The target is a copper-binding protein from Pseudomonadota.

Target sequence: MKSLILSAAFAFVSLPALADGAKSFAFGEPAPASTATRTVQVVLKDIAFEPGKLQVKAGETVRFVLINEGKLVHEFNLGDAAMHAEHQKEMAAMAGMDHGQMDHAAHGHDAANTVLVQPGQRAELTWTFRQSAPIEFACNVPGHYQAGMVGQLTIE

Starting binder sequence: QHHEEEEEEEEFIIIIIIIFLKEIKEILESLAKENPKNKHIIQKAIEIIEYMLELAEEFHHHHHHHDVEEIFKKIIDIARKIIRVIRKIEKEQ

Computed backbone of the complex, before any changes:
Amino acid sequence: MKSLILSAAFAFVSLPALADGAKSFAFGEPAPASTATRTVQVVLKDIAFEPGKLQVKAGETVRFVLINEGKLVHEFNLGDAAMHAEHQKEMAAMAGMDHGQMDHAAHGHDAANTVLVQPGQRAELTWTFRQSAPIEFACNVPGHYQAGMVGQLTIE
Amino acid sequence: QHHEEEEEEEEFIIIIIIIFLKEIKEILESLAKENPKNKHIIQKAIEIIEYMLELAEEFHHHHHHHDVEEIFKKIIDIARKIIRVIRKIEKEQ
Repeated sequence: MKSLILSAAFAFVSLPALADGAKSFAFGEPAPASTATRTVQVVLKDIAFEPGKLQVKAGETVRFVLINEGKLVHEFNLGDAAMHAEHQKEMAAMAGMDHGQMDHAAHGHDAANTVLVQPGQRAELTWTFRQSAPIEFACNVPGHYQAGMVGQLTIE
Repeated sequence: QHHEEEEEEEEFIIIIIIIFLKEIKEILESLAKENPKNKHIIQKAIEIIEYMLELAEEFHHHHHHHDVEEIFKKIIDIARKIIRVIRKIEKEQ
């Protein structure tokens, strides 16, 4: 009787995490905000992150609160340099097509490791980190990464 | 009869430059309205951006050389200096 109740409670609590359907990333996976043990605020400016460096621990679940204080749309994207370069091509292709098709979700380019934050708005990304080489958090809006909108994230 | 992939990559870089410079111009125009004290400095930065936009649009049609990457780096370096000015002005507000 007691073990059945505990099993049901664990199954209920674990359902949101299993339902994310996130792709496998070397540096971890998305997680529900309720599982985070730490909240980290990152301010997005035109064209910078504050702070520009973050440190997390392997196995840690961090809730990032992203506050866009700038006049431009910005992105907070977790990945290594190769992932950022690939994503930059995708975003530039969409931005170069000035047909108003940028706003429809039919592109299907939402990813679990990225958040797009409108000017003056805030957003969140919660992530459980796995041991890996250092990664970057970056804005891949065309030109922003190259202009220095990139930070280092170390996983210890 | 050269590699079409290289020409597409160069055109892609030029498009990124144009989009980015237009965004910086928008920030500067907004800041000029908000900050009359610094309007002269902001207007000079706008003129620099407009000149770079004219150059980038002229390159849009004509160049197949690897020098597009060098031009991109120079434009980004100038844009970084303008961004520092923007942030300094914003701190004063």

All structures and outcomes below come from computation and remain unverified by experiment.

In round 1, the binder with p.Phe12Ile + p.Ile16Phe + p.Glu23Asp is predicted to bind about as well as the start, which is kept. On the binder's first helix, Ile12 loses the target's Lys89, while Phe16 adds its Gly143. The shorter Asp23 preserves a hydrogen bond to target His144.

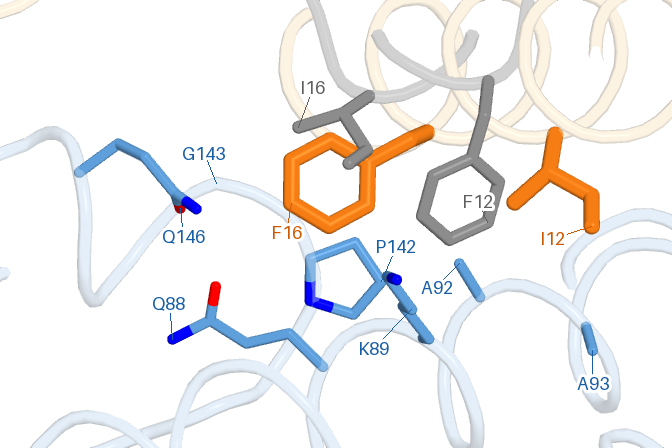
Binder replacements p.Ile16Phe + p.Phe12Ile near target Lys89, Ala92, Pro142 and Gly143, with old side chains gray, new ones orange and target residues blue. Each close-up shows one of several predicted models, with close polar atoms joined by dashes; the discussion ignores those that don't recur across predictions.

Round 2 tries p.Ile27Leu, which is predicted to bind far better and becomes the best design so far. Further along the first helix, Leu27 retains the target's loop residues Asp46 and Leu72 and also reaches Lys71. The two side chains are equal in size, so leucine's branching probably fits these loops better.

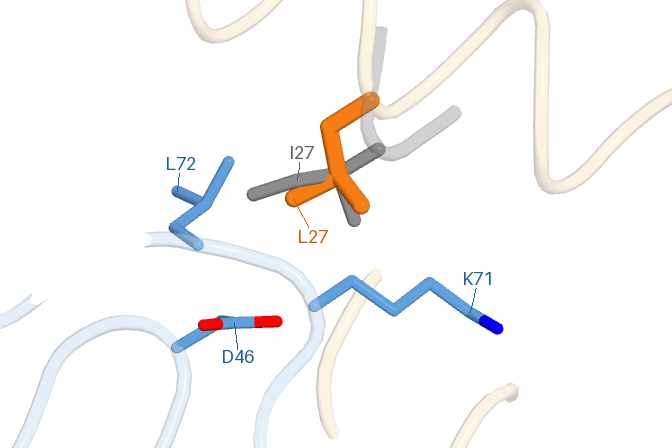
p.Ile27Leu beside target Asp46, Lys71 and Leu72.

With p.Glu34Leu + p.Glu90Gln in round 3, predicted binding is essentially unchanged, and neither is kept. Leu34 gives up a salt bridge to target Lys71. On the third helix, Gln90 turns a like-charge approach to target Asp46 into a hydrogen bond. The loss and gain may cancel.

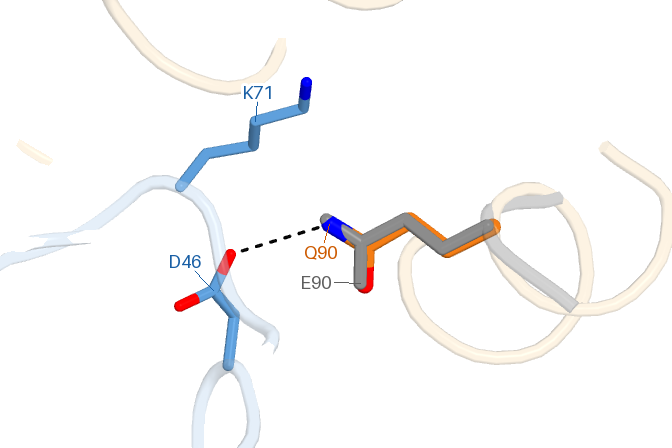
p.Glu90Gln with target Asp46 and Lys71.

Round 4 tests p.Glu90Ala alone, and the design is predicted to bind far worse. Alanine removes the negative charge near target Asp46 but makes no lasting contact, and binder Arg87 stops touching Asp46. Removing that charge is evidently not enough, though the contacts hardly explain so large a drop.

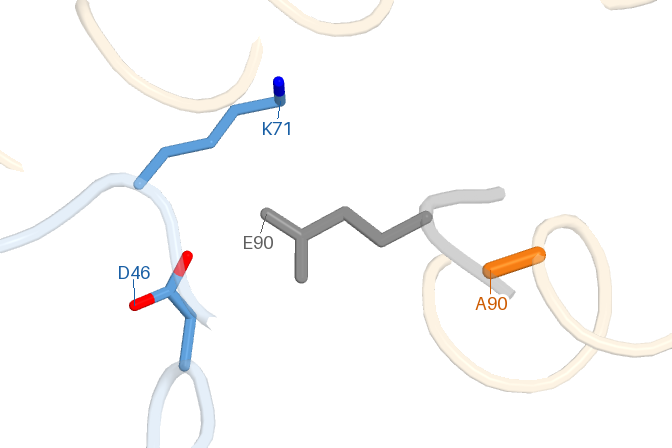
p.Glu90Ala with target Asp46 and Lys71.

In round 5, p.Phe12Leu + p.Ile16Val + p.Phe20Tyr is predicted to bind much worse. Leu12 loses target Ala93, Val16 loses target Ala92, and Tyr20 loses target Pro142. A salt bridge from binder Glu9 to target Lys89 also disappears. Packing thins along the first helix, but no single replacement can be blamed.

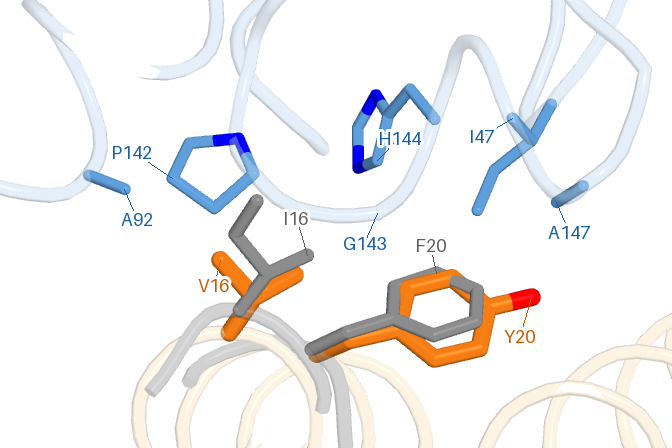
p.Phe20Tyr + p.Ile16Val near target Ile47, Ala92, Pro142 and Gly143.

Round 6 combines p.Phe20Tyr + p.Glu23Val + p.Glu90Asp and is also predicted to bind far worse. The binder cannot be placed reliably, so its new contacts are unknown. Valine's side chain cannot supply Glu23's hydrogen bond to target His144, and tyrosine's hydroxyl may suit the largely nonpolar site of Phe20 poorly.

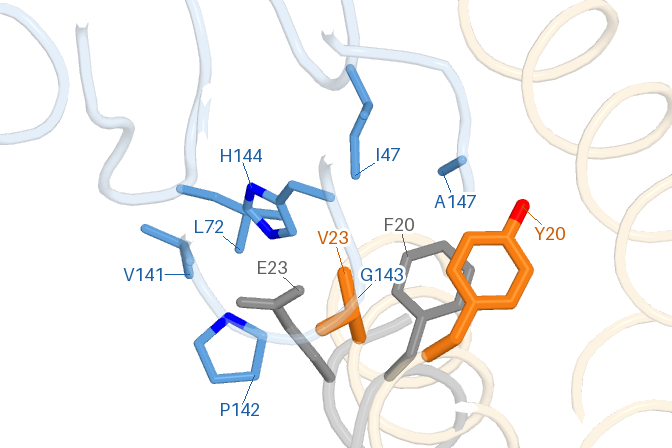
p.Phe20Tyr + p.Glu23Val with target Ile47, Leu72, His144 and Ala147.

The round 7 design, p.Phe20Leu + p.Glu54Lys, is predicted to bind better, and both replacements are carried forward. Leu20 keeps target Gly143 and Ala147 but leaves Ile47, Pro142 and His144, while binder Ser30 gains a hydrogen bond to target Lys71. Position 54, on the second helix, makes no steady contact before or after. The smaller leucine may let the binder settle differently, though its effect cannot be separated from the charge reversal.

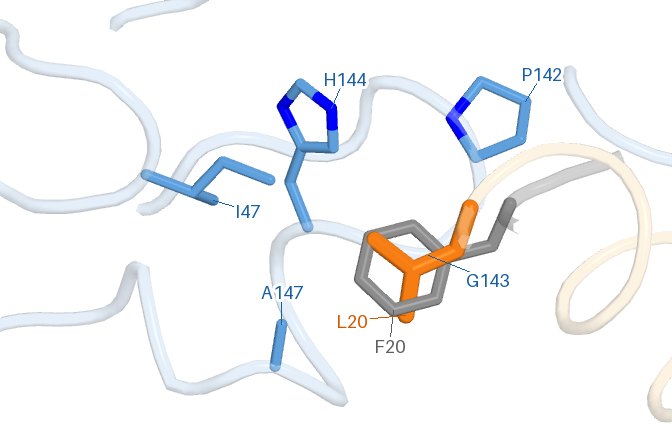
p.Phe20Leu among target Ile47, Pro142, Gly143, His144 and Ala147.

For p.Ile15Val + p.Leu20Met + p.Glu34Gly in round 8, the prediction is far worse binding. Val15 no longer reaches target Gly96, Met20 loses target Ala147, and Gly34 drops the salt bridge to target Lys71. Glycine may also destabilize the helix.

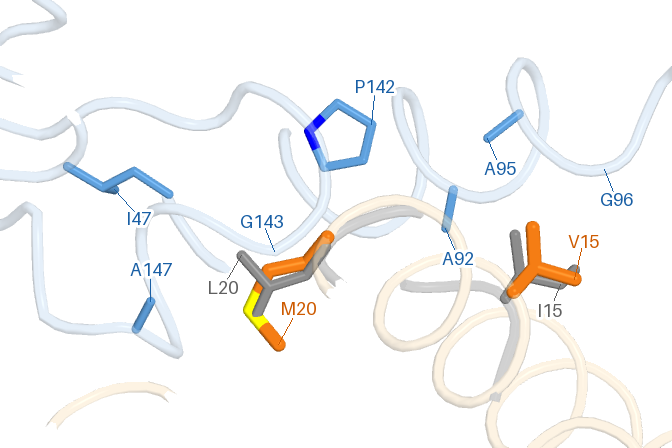
p.Leu20Met + p.Ile15Val near target Gly96, Gly143 and Ala147.

Round 9 shortens side chains with p.Ile16Val + p.Glu34Asp + p.Ile83Val. Predicted binding stays about level, and the best design so far stands. Val16 keeps only target Pro142, Asp34 just grazes target Lys71, and Val83 still rests on target Ile47. New packing of binder Leu27 on target Ile47 and binder Arg80 on target Gln146 may compensate.

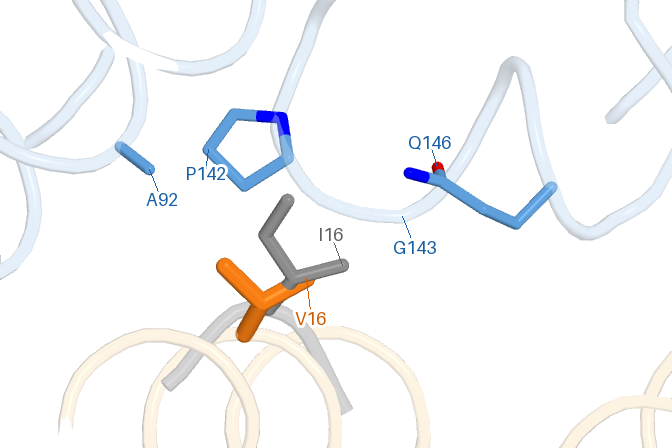
p.Ile16Val with target Ala92, Pro142, Gly143 and Gln146.

In round 10, p.Arg87Phe is predicted to bind worse. On the third helix, Arg87 only brushes target Asp46 and Ile47, whereas the ring packs against both and Ala48. The added contact does not explain the result, but a positive charge may be the better neighbour for acidic Asp46.

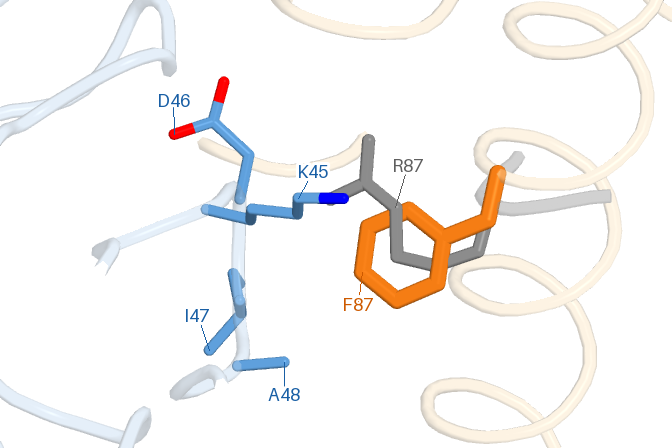
p.Arg87Phe beside target Asp46, Ile47 and Ala48.

Round 11 brings p.Ile15Phe + p.Leu27Ala + p.Ile76Asn, and the design is predicted to bind much worse. Phe15 moves from target Gly96 to Ala92, and Asn76 trades packing on target Gln146 for a hydrogen bond to its backbone. Ala27 loses target Asp46, and binder Ser30's hydrogen bond goes too. Given round 2, shrinking Leu27 is a plausible contributor.

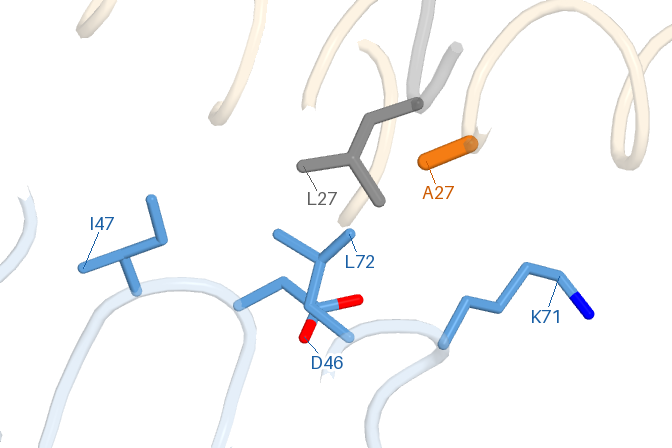
p.Leu27Ala with target Asp46, Lys71 and Leu72.

With p.Glu9His + p.Ile16Leu + p.Leu27Ile, round 12 is predicted to bind far worse. His9 gives up the salt bridge to target Lys89, and Leu16 loses target Ala92. Ile27 touches the same residues as Leu27, yet it undoes the replacement from round 2, so a poorer fit there may contribute.

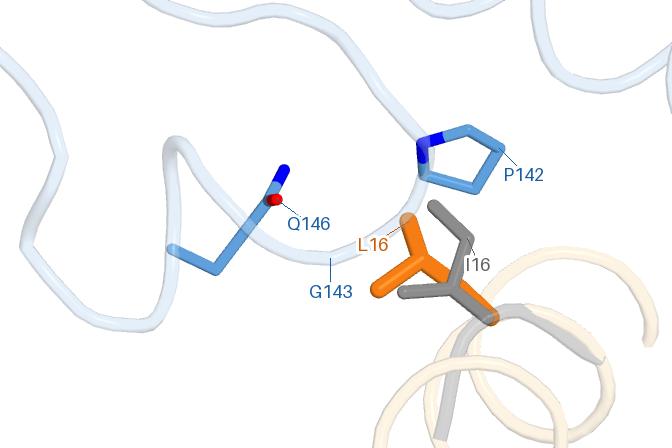
p.Ile16Leu near target Pro142, Gly143 and Gln146, with the old binder laid onto the new pose.

In round 13, p.Phe12Ile + p.Glu23Asp makes little difference to predicted binding and is not kept. Ile12 holds target Lys89 but loses Gln88 and Ala92. Asp23 again packs on target Leu72 and hydrogen-bonds to His144, suggesting that either acid serves.

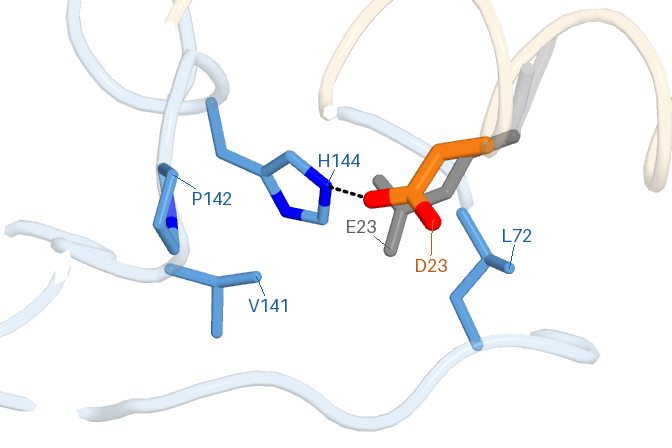
p.Glu23Asp with target Leu72 and His144.

Round 14, p.Phe12Ile + p.Ile13Met + p.Ile19Met, is likewise predicted to bind about as well as the best design so far, which stays. Ile12 again keeps only target Lys89, and position 13 remains clear of the target. The longer Met19 adds target Ala95 to its contact with Pro142, perhaps offsetting the loss.

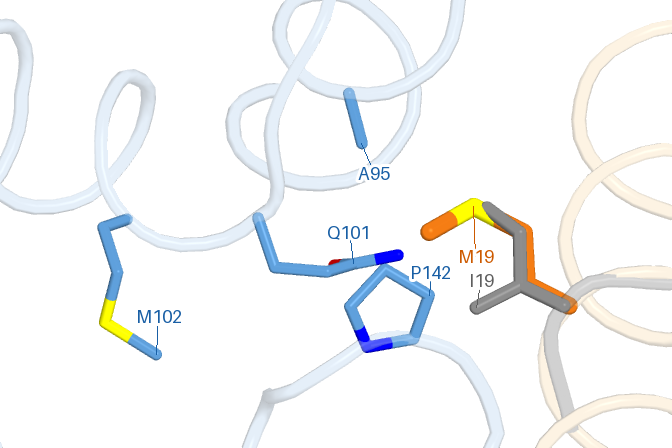
p.Ile19Met near target Ala95, Met102 and Pro142.

The p.Phe12Ser + p.Leu27Arg design of round 15 is predicted to bind worse. Ser12 scarcely reaches target Lys89 and Ala92. Arg27 leaves target Asp46 and Leu72 for Lys71, which loses its bonds to binder Ser30 and Glu34. A positive charge beside that lysine may be disruptive, although the lost ring could also matter.

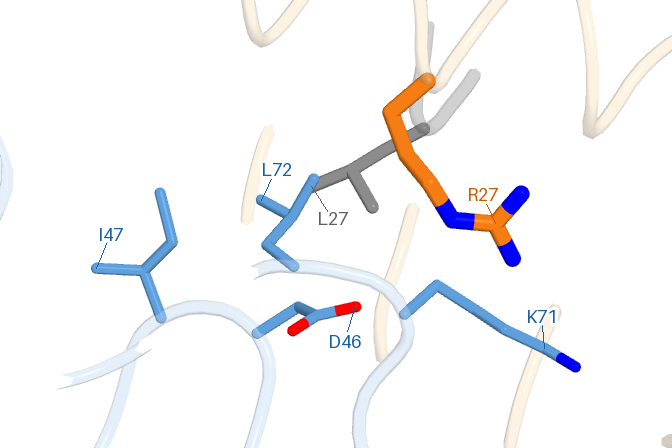
p.Leu27Arg with target Asp46, Lys71 and Leu72.

Round 16 tests p.Arg80Ala, for which worse binding is predicted. On the third helix, Ala80 still packs on target Ala147 but cannot make arginine's hydrogen bond to the backbone of target Gln146. That lost bond is the likeliest cause.

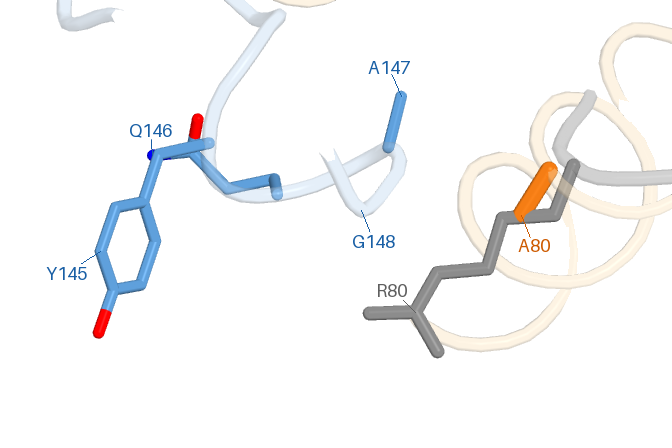
p.Arg80Ala beside target Gln146 and Ala147.

In round 17, p.Ile16Gly + p.Leu20Phe is predicted to bind worse. Phe20 regains target Pro142 and His144. However, Ile16's packing on target Ala92, Pro142, Gly143 and Gln146 dwindles to a faint touch on Pro142. Glycine probably leaves a gap and loosens the helix, though restoring Phe20 may also carry a cost.

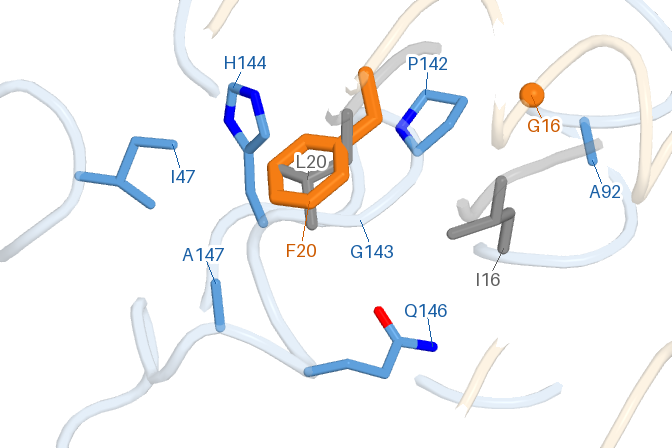
p.Leu20Phe + p.Ile16Gly near target Ala92, Pro142, His144 and Ala147.

Round 18 introduces p.Ile13Met + p.Ile16Tyr + p.Ile19Phe, which is predicted to bind better and is carried forward. Met13 now reaches target Gln146. Tyr16 loses target Gly143 but adds Gln88 and a hydrogen bond to the Lys89 backbone. Phe19 extends from target Pro142 to Ala95, Met102 and Val141, a nonpolar patch suited to a ring. The larger side chains appear to fill the space between the target's helix and loops, but their individual shares are unknown.

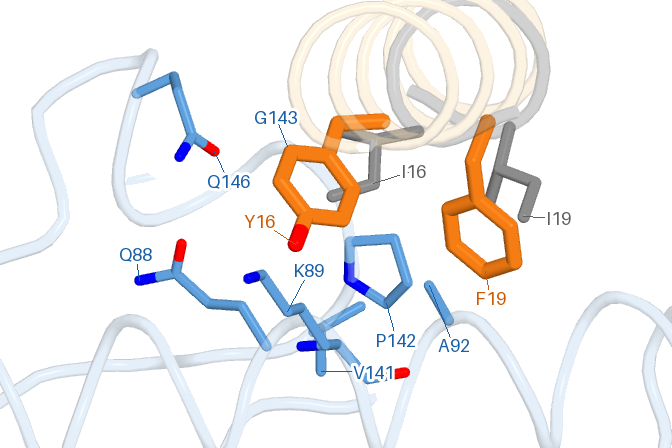
p.Ile16Tyr + p.Ile19Phe among target Gln88, Lys89, Ala92, Val141 and Pro142.

The best design overall is that of round 18, with p.Ile13Met + p.Ile16Tyr + p.Ile19Phe + p.Phe20Leu + p.Ile27Leu + p.Glu54Lys. It is predicted to bind far better than the start, with a confidently modelled interface.

Final binder sequence: QHHEEEEEEEEFMIIYIIFLLKEIKELLESLAKENPKNKHIIQKAIEIIEYMLKLAEEFHHHHHHHDVEEIFKKIIDIARKIIRVIRKIEKEQ

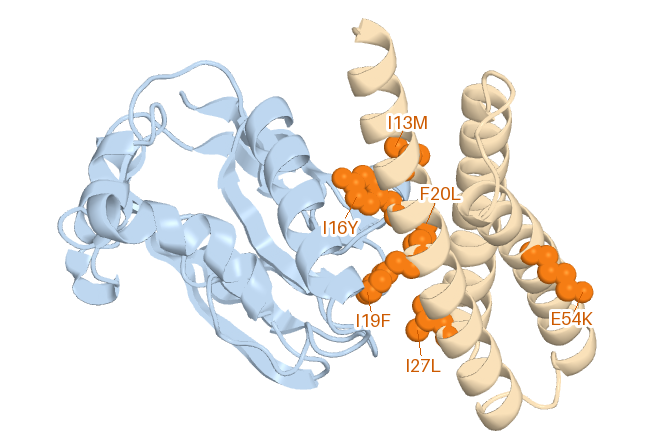
The final complex, with the target pale blue, the binder pale orange and side chains that differ from the start as orange spheres.

Against this target, the predictions favor a largely nonpolar first helix supported by polar contacts. The clearest preference is for leucine at binder position 27, against target Asp46 and Leu72. Tyr16 and Phe19, gained together with Met13, cover the surface around target Ala92 and Pro142, and Leu20 sits on target Gly143 and Ala147. Position 12 seems to accept phenylalanine or isoleucine, and position 23 either acid facing target His144. Binder Ser30 and Glu34 engage target Lys71, although the salt bridge appears replaceable. On the third helix, the predictions favor Arg80 for the backbone of target Gln146, with Ile76 and Ile83 packing on target Gln146 and Ile47.

In the binder, they argue against isoleucine at 27, alanine at 80 or 90, and phenylalanine at 87. Tyrosine at 20, alanine or arginine at 27, and glycine at 16 or 34 also look unfavorable, though each was tried only alongside other replacements.